Researcher: A lone glutamate stands out on this site, in a loop beside a largely nonpolar stretch of helix. The target is a response regulator receiver domain-containing protein from Hymenobacter, and the binder is a nanobody.

The target sequence is: MKKVLLIVDDEPAMRLILEHYFGTDYQVVTKANGPEAVQWLESGNCPAAIVADYSMPVMNGARFIQRIRADKVCHSVPLIILSGKDSSSTRIECLKMGADDYQIKPFSPEELALRLQNLLNRVRA

The starting nanobody is: EVQLVESGGGLVQAGESLRLSCAASGSISSWMFLGWYRQPPGKQREGVAAIDSDGTAYYAESVKGRFAISKANAKNTVYLQMNSLRPEDTAVYYCKVFGSSGSYWGQGTQVTVSS

Backbone model:
């Protein structure tokens, strides 16, 4: 039984890449923006982990972290933020809001997979 | 700064092939991915295919098995080979590069597939 991985990124190529890479080990669900991801959660879904882009229209990553951490069911789900901003203030903001990790673009999918596995191992242990 | 120029679009009949090219001016060695996108008439732009710096190709389900993306680093060019074309493949096709300093779009090339 594959764990559900929610990927939230408004870039279609990123969704294709991450679906391909993670699809062998996870049931991958992709959403193009925060509101669609929130609607999916509100439909009674809770993923094993979330990977979300920081720079999204309407609901940026910080707002998205806030919404996830306020969710009555999914508030503790492992959450990694992807960002093109190599800025310690943005990283600190995301971590303070409750993100579990912060990955700078560009990155390899292998690196992201290791970070995700580390988070999932800690939750299980 | 990177400039991207798409070429190879045109009018073809269903079942025929086209090869699109995306030529980059400037270095693409620092890019993360280069992707092909399309905007069908009256619809939102959608992702079609991508290739990463290691040469691994990724495809939307609707084009798997029919389209092939490749790159020629020595020519600073990425290609999209489109086989078994269908009328629903009609769109303006764009390439886009992603890099550490941002992303850049080409201007697009029209592909029209008649039945």
């Amino acid at each position: 039984m594959k764990k559900v991985l929610l990927i939230v990124d408004d870039e279609p190529a990123m969704r294709l890449i991450l679906e391909h890479y993670f699809g062998t080990d996870y049931q991958v669900v992709t959403k193009a923006n925060g509101p669609e991801a929130v609607q999916w959660l509100e439909s009674g879904n809770c993923p094993a982990a979330i990977v979300a882009d920081y720079s999204m229209p309407v609901m940026n990553g910080a707002r998205f972290i806030q919404r996830i951490r306020a969710d009555k069911v999914c508030h503790s789900v492992p959450l990694i933020i992807l960002s093109g901003k190599d800025s310690s203030s943005t990283r600190i903001e995301c971590l303070k809001m409750g993100a579990d990790d912060y990955q700078i673009k560009p990155f390899s999918p292998e690196e992201l997979a290791l970070r995700l596995q580390n988070l999932l191992n800690r939750v299980r242990a | 700064e990177v400039q991207l120029v798409e070429s190879g679009g045109g009018l073809v009949q269903a079942g025929e092939s086209l090869r699109l090219s995306c030529a980059a001016s400037g270095s693409i060695s620092s890019w993360m991915f280069l992707g092909w996108y399309r905007q069908p008439p009256g619809k939102q732009r959608e992702g079609v295919a991508a290739i990463d710096s290691d040469g691994t190709a990724y495809y939307a389900e609707s084009v798997k098995g029919r389209f092939a993306i490749s790159k020629a680093n020595a020519k600073n060019t990425v290609y999209l080979q489109m086989n078994s074309l269908r009328p629903e493949d009609t769109a303006v096709y764009y390439c886009k590069v992603f890099g550490s300093s941002g992303s850049y779009w080409g201007q697009g090339t029209q592909v029209t597939v008649s039945s």

How do they meet?

Modeller: The structures and binding outcomes here are all computer predictions, with nothing measured. Numbering runs sequentially along each chain, without an antibody scheme. The glutamate, target E11, forms a salt bridge with binder K96 and a hydrogen bond with framework Y37. The nanobody also covers target P12, A13, M14, I17 and H20 in the helix, and P106 and F107 in a loop. Each candidate is compared with the incumbent, the best design so far.

Researcher: Binder F33, in CDR1, rests against target M14 and I17, while F98, in CDR3, has no lasting contact. Does binding survive F33Y+F98G intact?

Modeller: No, it is predicted to weaken, and no reliable pose emerges. A hydroxyl may be unwelcome against those nonpolar residues, or glycine may loosen CDR3; the pair leaves this open.

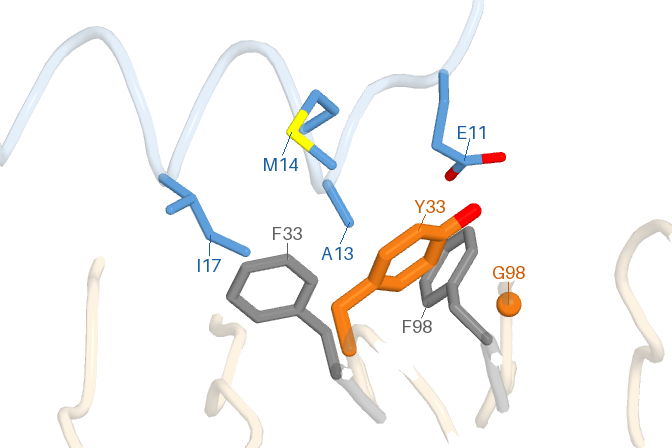
F33Y+F98G near target E11, A13, M14 and I17, with old side chains gray, new ones orange and target residues blue. Throughout, dashed lines are the polar contacts of just the one model drawn; some don't hold up in repeat predictions, and the text doesn't count them.

Researcher: Binder Y58, in CDR2, lies against target I17 and H20. Is Y58L a gain, a loss or neutral?

Modeller: About neutral in the prediction, so the incumbent stays. Leucine touches both residues and L16 too, suggesting that a sizeable aliphatic side chain can stand in for the ring here.

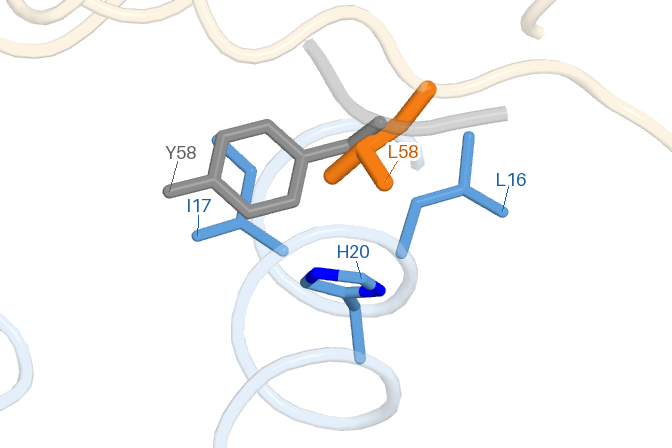
Y58L beside target L16, I17 and H20.

Researcher: Would F98Q, replacing that CDR3 phenylalanine with no steady partner, hurt the binder's grip?

Modeller: No, it is expected to improve it, and this candidate becomes the incumbent. Q98 has no steady partner either. Elsewhere, binder Y58 now packs against target Y21 and hydrogen-bonds to it, while binder M32 loses target F107. The benefit seems indirect, perhaps through how CDR3 settles.

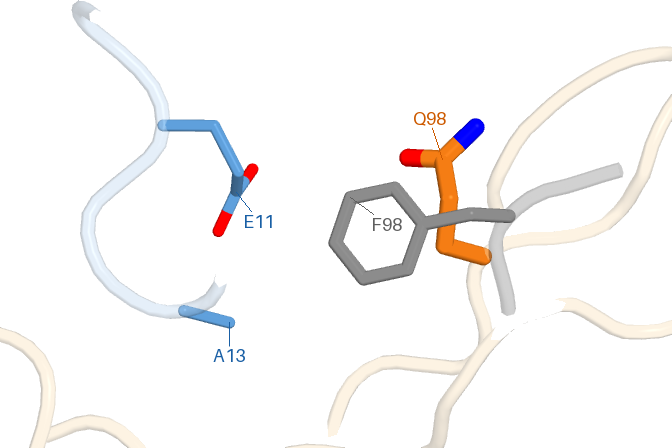
F98Q with target E11 and A13.

Researcher: Binder S53, in CDR2, also makes no consistent contact. Is S53I worth it?

Modeller: Probably not; binding is predicted to fall, and the model cannot place the binder confidently. Contacts offer no explanation, though a bulky, branched residue might disturb the CDR2 turn.

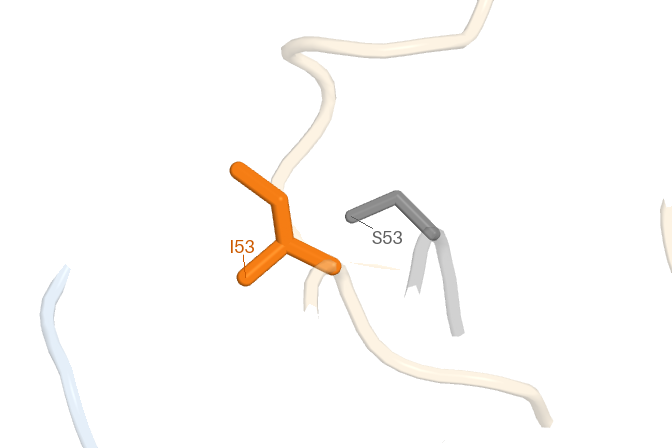
S53I, with no target residue close enough to be drawn.

Researcher: Binder A50, in CDR2, only grazes target A13 in the incumbent. Is the effect of A50Y on affinity positive, negative or null?

Modeller: Positive, by the prediction, and it is carried forward. The ring reaches target P12, A13 and L16, plausibly filling space that alanine leaves empty. Binder M32 regains target F107, binder D52 meets I17, and binder D54 hydrogen-bonds to Y21. In exchange, binder Y37 lets go of P12 and Y58 of Y21.

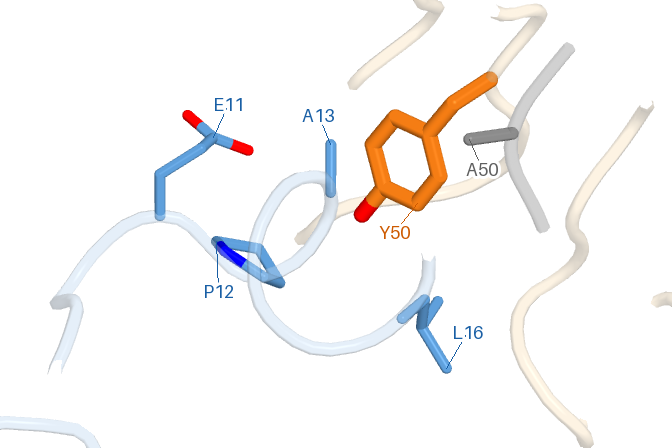
A50Y beside target E11, P12, A13 and L16.

Researcher: With binder Y50 now covering target P12, A13 and L16, does Y50L favour binding or disfavour it?

Modeller: It strongly disfavours it in the model, leaving no dependable pose. Nonpolar character alone seems insufficient; leucine probably lacks the reach and flat face of the ring.

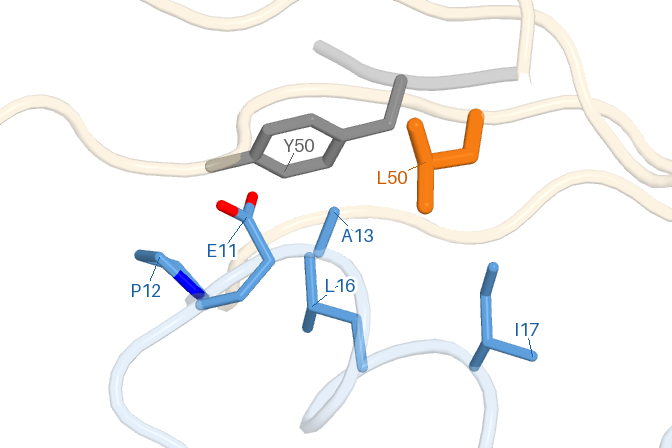
Y50L beside target E11, P12, A13, L16 and I17.

Researcher: Binder W31, in CDR1, brushes target P106, and T56, in CDR2, sits against target H20. Does binding survive W31Y+T56R?

Modeller: Yes, and it is predicted to improve, so both mutations enter the incumbent. Y31 still only brushes P106. R56 keeps the packing on H20 and adds a hydrogen bond to it, although binder D52 and D54 lose hydrogen bonds to target Y21. Arginine's long polar side chain is a plausible cause, but this pair alone cannot assign credit.

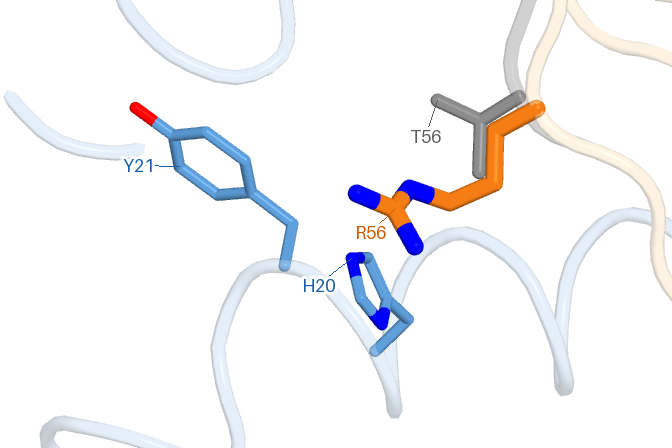
T56R beside target H20 and Y21.

Researcher: Binder Y58 now touches target L16, I17 and H20, and S100, in CDR3, touches P106. How would you label Y58F+S100N: gain, loss or neutral?

Modeller: A large predicted loss. F58 and N100 keep the same partners, so the contacts do not explain it. Leucine's earlier tolerance at 58 hints that the hydroxyl is dispensable and asparagine is the problem, but that comes from a different incumbent.

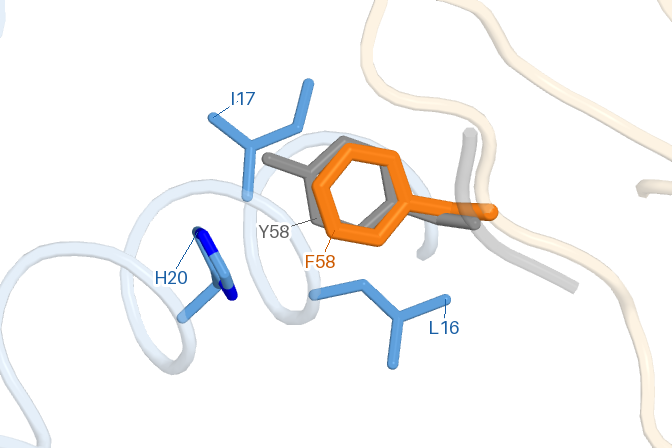
Y58F beside target L16, I17 and H20.

Researcher: Binder M32, in CDR1, nestles against target M14, P106 and F107. Would M32L hurt the grip?

Modeller: Yes, the model has binding weakening sharply, with no trustworthy pose. Methionine is unbranched and flexible, which may let it fit between helix and loop where a forked leucine cannot.

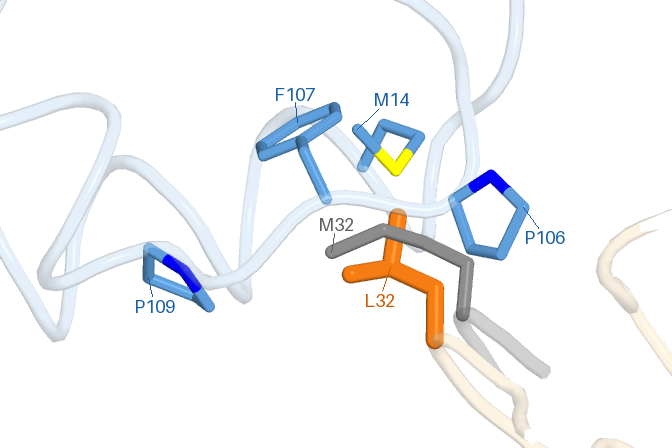
M32L beside target M14, P106, F107 and P109.

Researcher: What about Y50A, returning the binder's ring over target P12, A13 and L16 to alanine? Worth it?

Modeller: Probably not; a steep fall in binding is predicted. A50 merely skims A13 and I17. Binder Y37 recovers P12, but D52 loses I17 and Y58 loses L16. The ring appears both to cover the helix and to support its neighbours' contacts.

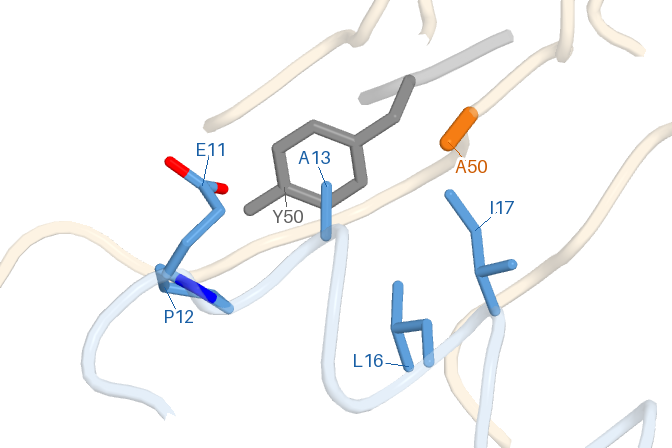
Y50A beside target E11, P12, A13, L16 and I17.

Researcher: Binder R56 packs against target H20 and hydrogen-bonds to it. Is the effect of R56T positive, negative or null?

Modeller: Strongly negative for predicted affinity. Threonine hardly reaches H20, and the hydrogen bond is gone. Since Y31 stays in place, this isolates arginine's contribution, probably a matter of length and hydrogen bonding together.

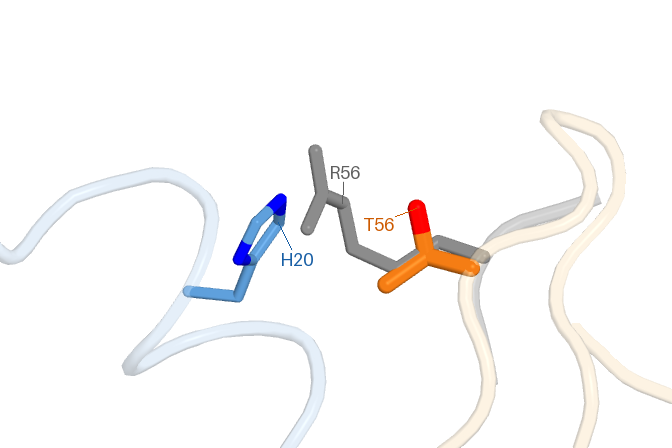
R56T beside target H20.

Researcher: In CDR2, binder Y58 lies across target L16, I17 and H20, while Y59 just grazes L16. Does Y58V+Y59F favour binding or disfavour it?

Modeller: It is predicted to disfavour it heavily, and no convincing pose remains. Valine may be too short to span what tyrosine and leucine can, though Y59F could share the blame.

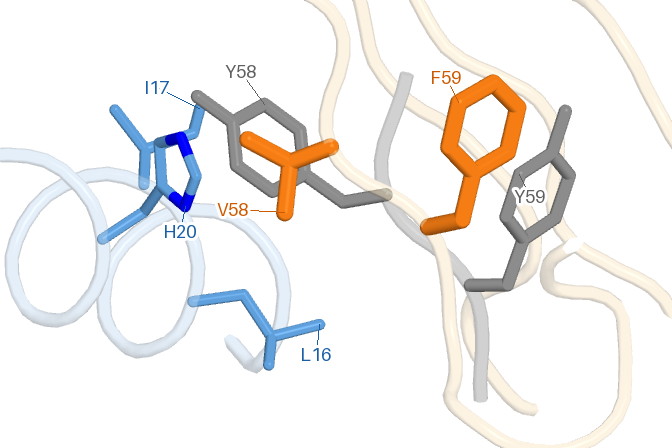
Y58V+Y59F near target L16, I17 and H20.

Researcher: Binder S100 rests on target P106. Does binding come through S100A intact?

Modeller: No, it is expected to weaken. Alanine still touches P106, so no lost contact accounts for it. Serine's small polar side chain may help shape CDR3, which would also fit the result with asparagine, without proving it.

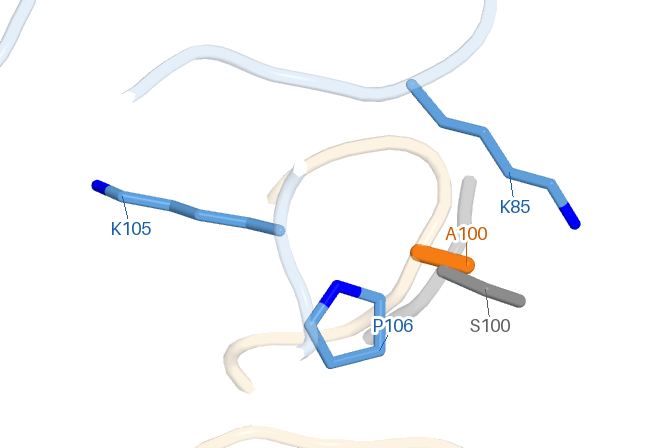
S100A near target K85, K105 and P106.

Researcher: Neither binder I28, in CDR1, nor S101, in CDR3, has a steady target contact. Is I28L+S101N a gain, a loss or neutral?

Modeller: A predicted gain, and both join the incumbent. L28 stays out of contact, while N101 lightly touches target G84. Binder G102 forms a backbone-to-backbone hydrogen bond with G84, and binder Q98 packs against target K105, as S100 leaves P106. CDR3 seems to settle differently against the target's loops, but neither mutation is tested alone.

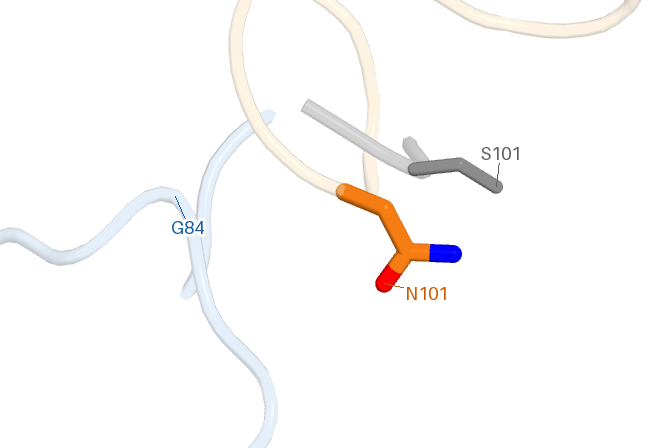
S101N beside target G84.

Researcher: Binder M32 still contacts target M14, P106 and F107, and N101 skims G84. Would M32L+N101D hurt the grip?

Modeller: Yes, predicted binding drops severely, and the pose becomes uncertain. M32L does that by itself in the earlier incumbent, so this says little about aspartate at 101.

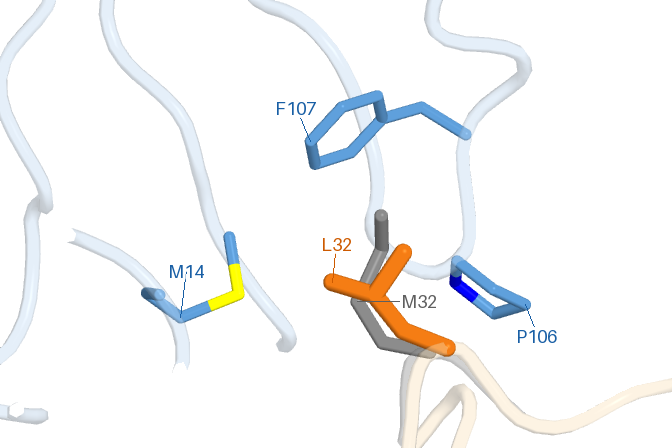
M32L beside target M14, P106 and F107.

Researcher: Binder F33 now sits against target E11, A13, M14 and I17. Is F33L worth making?

Modeller: Probably not; binding is predicted to fall a long way, with no well-defined pose. A broad ring can span those residues, and the smaller leucine likely leaves a gap in the middle of the interface.

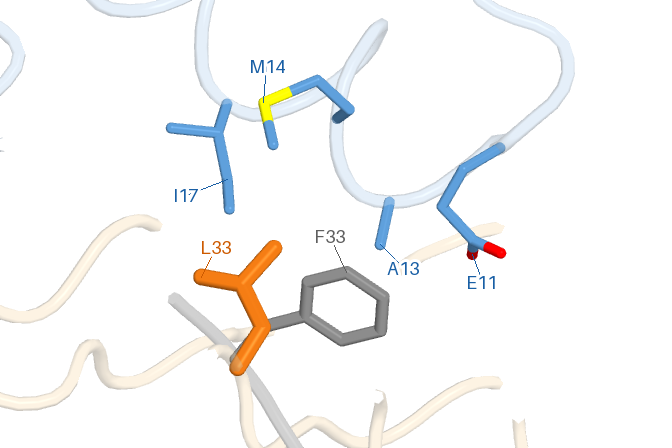
F33L beside target E11, A13, M14 and I17.

Researcher: Take M32L+Y50A, changing the binder's methionine against target M14, P106 and F107 and its tyrosine against P12, A13 and L16. Is the effect positive, negative or null?

Modeller: Negative, by a wide predicted margin, and the pose shifts. L32 keeps only P106, and A50 scarcely touches A13. Binder Y37 picks up P12 and A13, but F33 loses M14, D52 loses I17, and R56 loses its hydrogen bond to H20. Each mutation is unfavourable alone, and together they seem to let the binder slip.

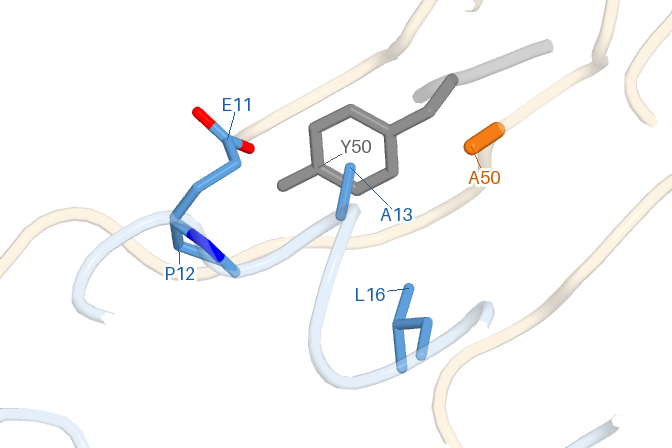
Y50A beside target E11, P12, A13 and L16.

Researcher: Which design comes out best overall?

Modeller: The one carrying I28L+W31Y+A50Y+T56R+F98Q+S101N. Its predicted binding is far better than the starting nanobody's, with moderate confidence in the interface.

Its sequence is: EVQLVESGGGLVQAGESLRLSCAASGSLSSYMFLGWYRQPPGKQREGVAYIDSDGRAYYAESVKGRFAISKANAKNTVYLQMNSLRPEDTAVYYCKVQGSNGSYWGQGTQVTVSS

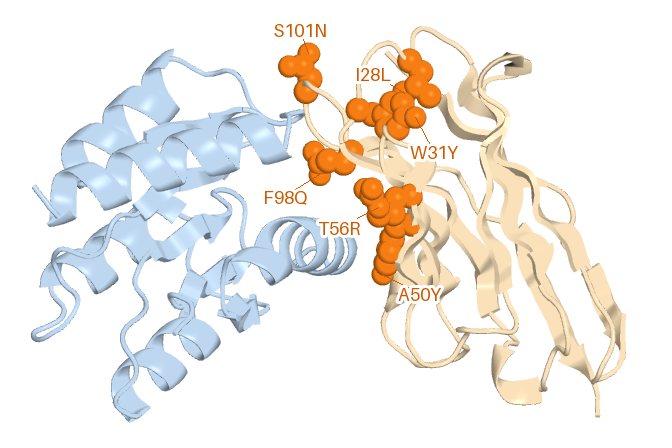
The whole final complex, with the target pale blue, the binder pale orange and side chains that differ from the start as orange spheres.

Researcher: So what does this target want from a binder?

Modeller: The predictions favour close coverage of its nonpolar helix face, with polar partners around the edge. That means flexible methionine at binder 32 between target M14, P106 and F107, phenylalanine at 33 over M14 and I17, and tyrosine at 50 across P12, A13 and L16. Arginine at 56 suits target H20. Position 58 seems to need a sizeable side chain over L16, I17 and H20, with tyrosine retained and leucine tolerated early on.

In the final model, binder K96 and Y37 hold target E11, and D54 again hydrogen-bonds to Y21, though none of those three binder residues is varied. In CDR3, the predictions favour glutamine over phenylalanine at 98 and serine over alanine at 100, with G102 meeting the backbone of target G84.

They argue against leucine at 32, 33 or 50, alanine at 50, threonine at 56 and isoleucine at 53. On this site, swapping one nonpolar side chain for another often carries a predicted cost, so shape and reach appear to matter as much as hydrophobicity.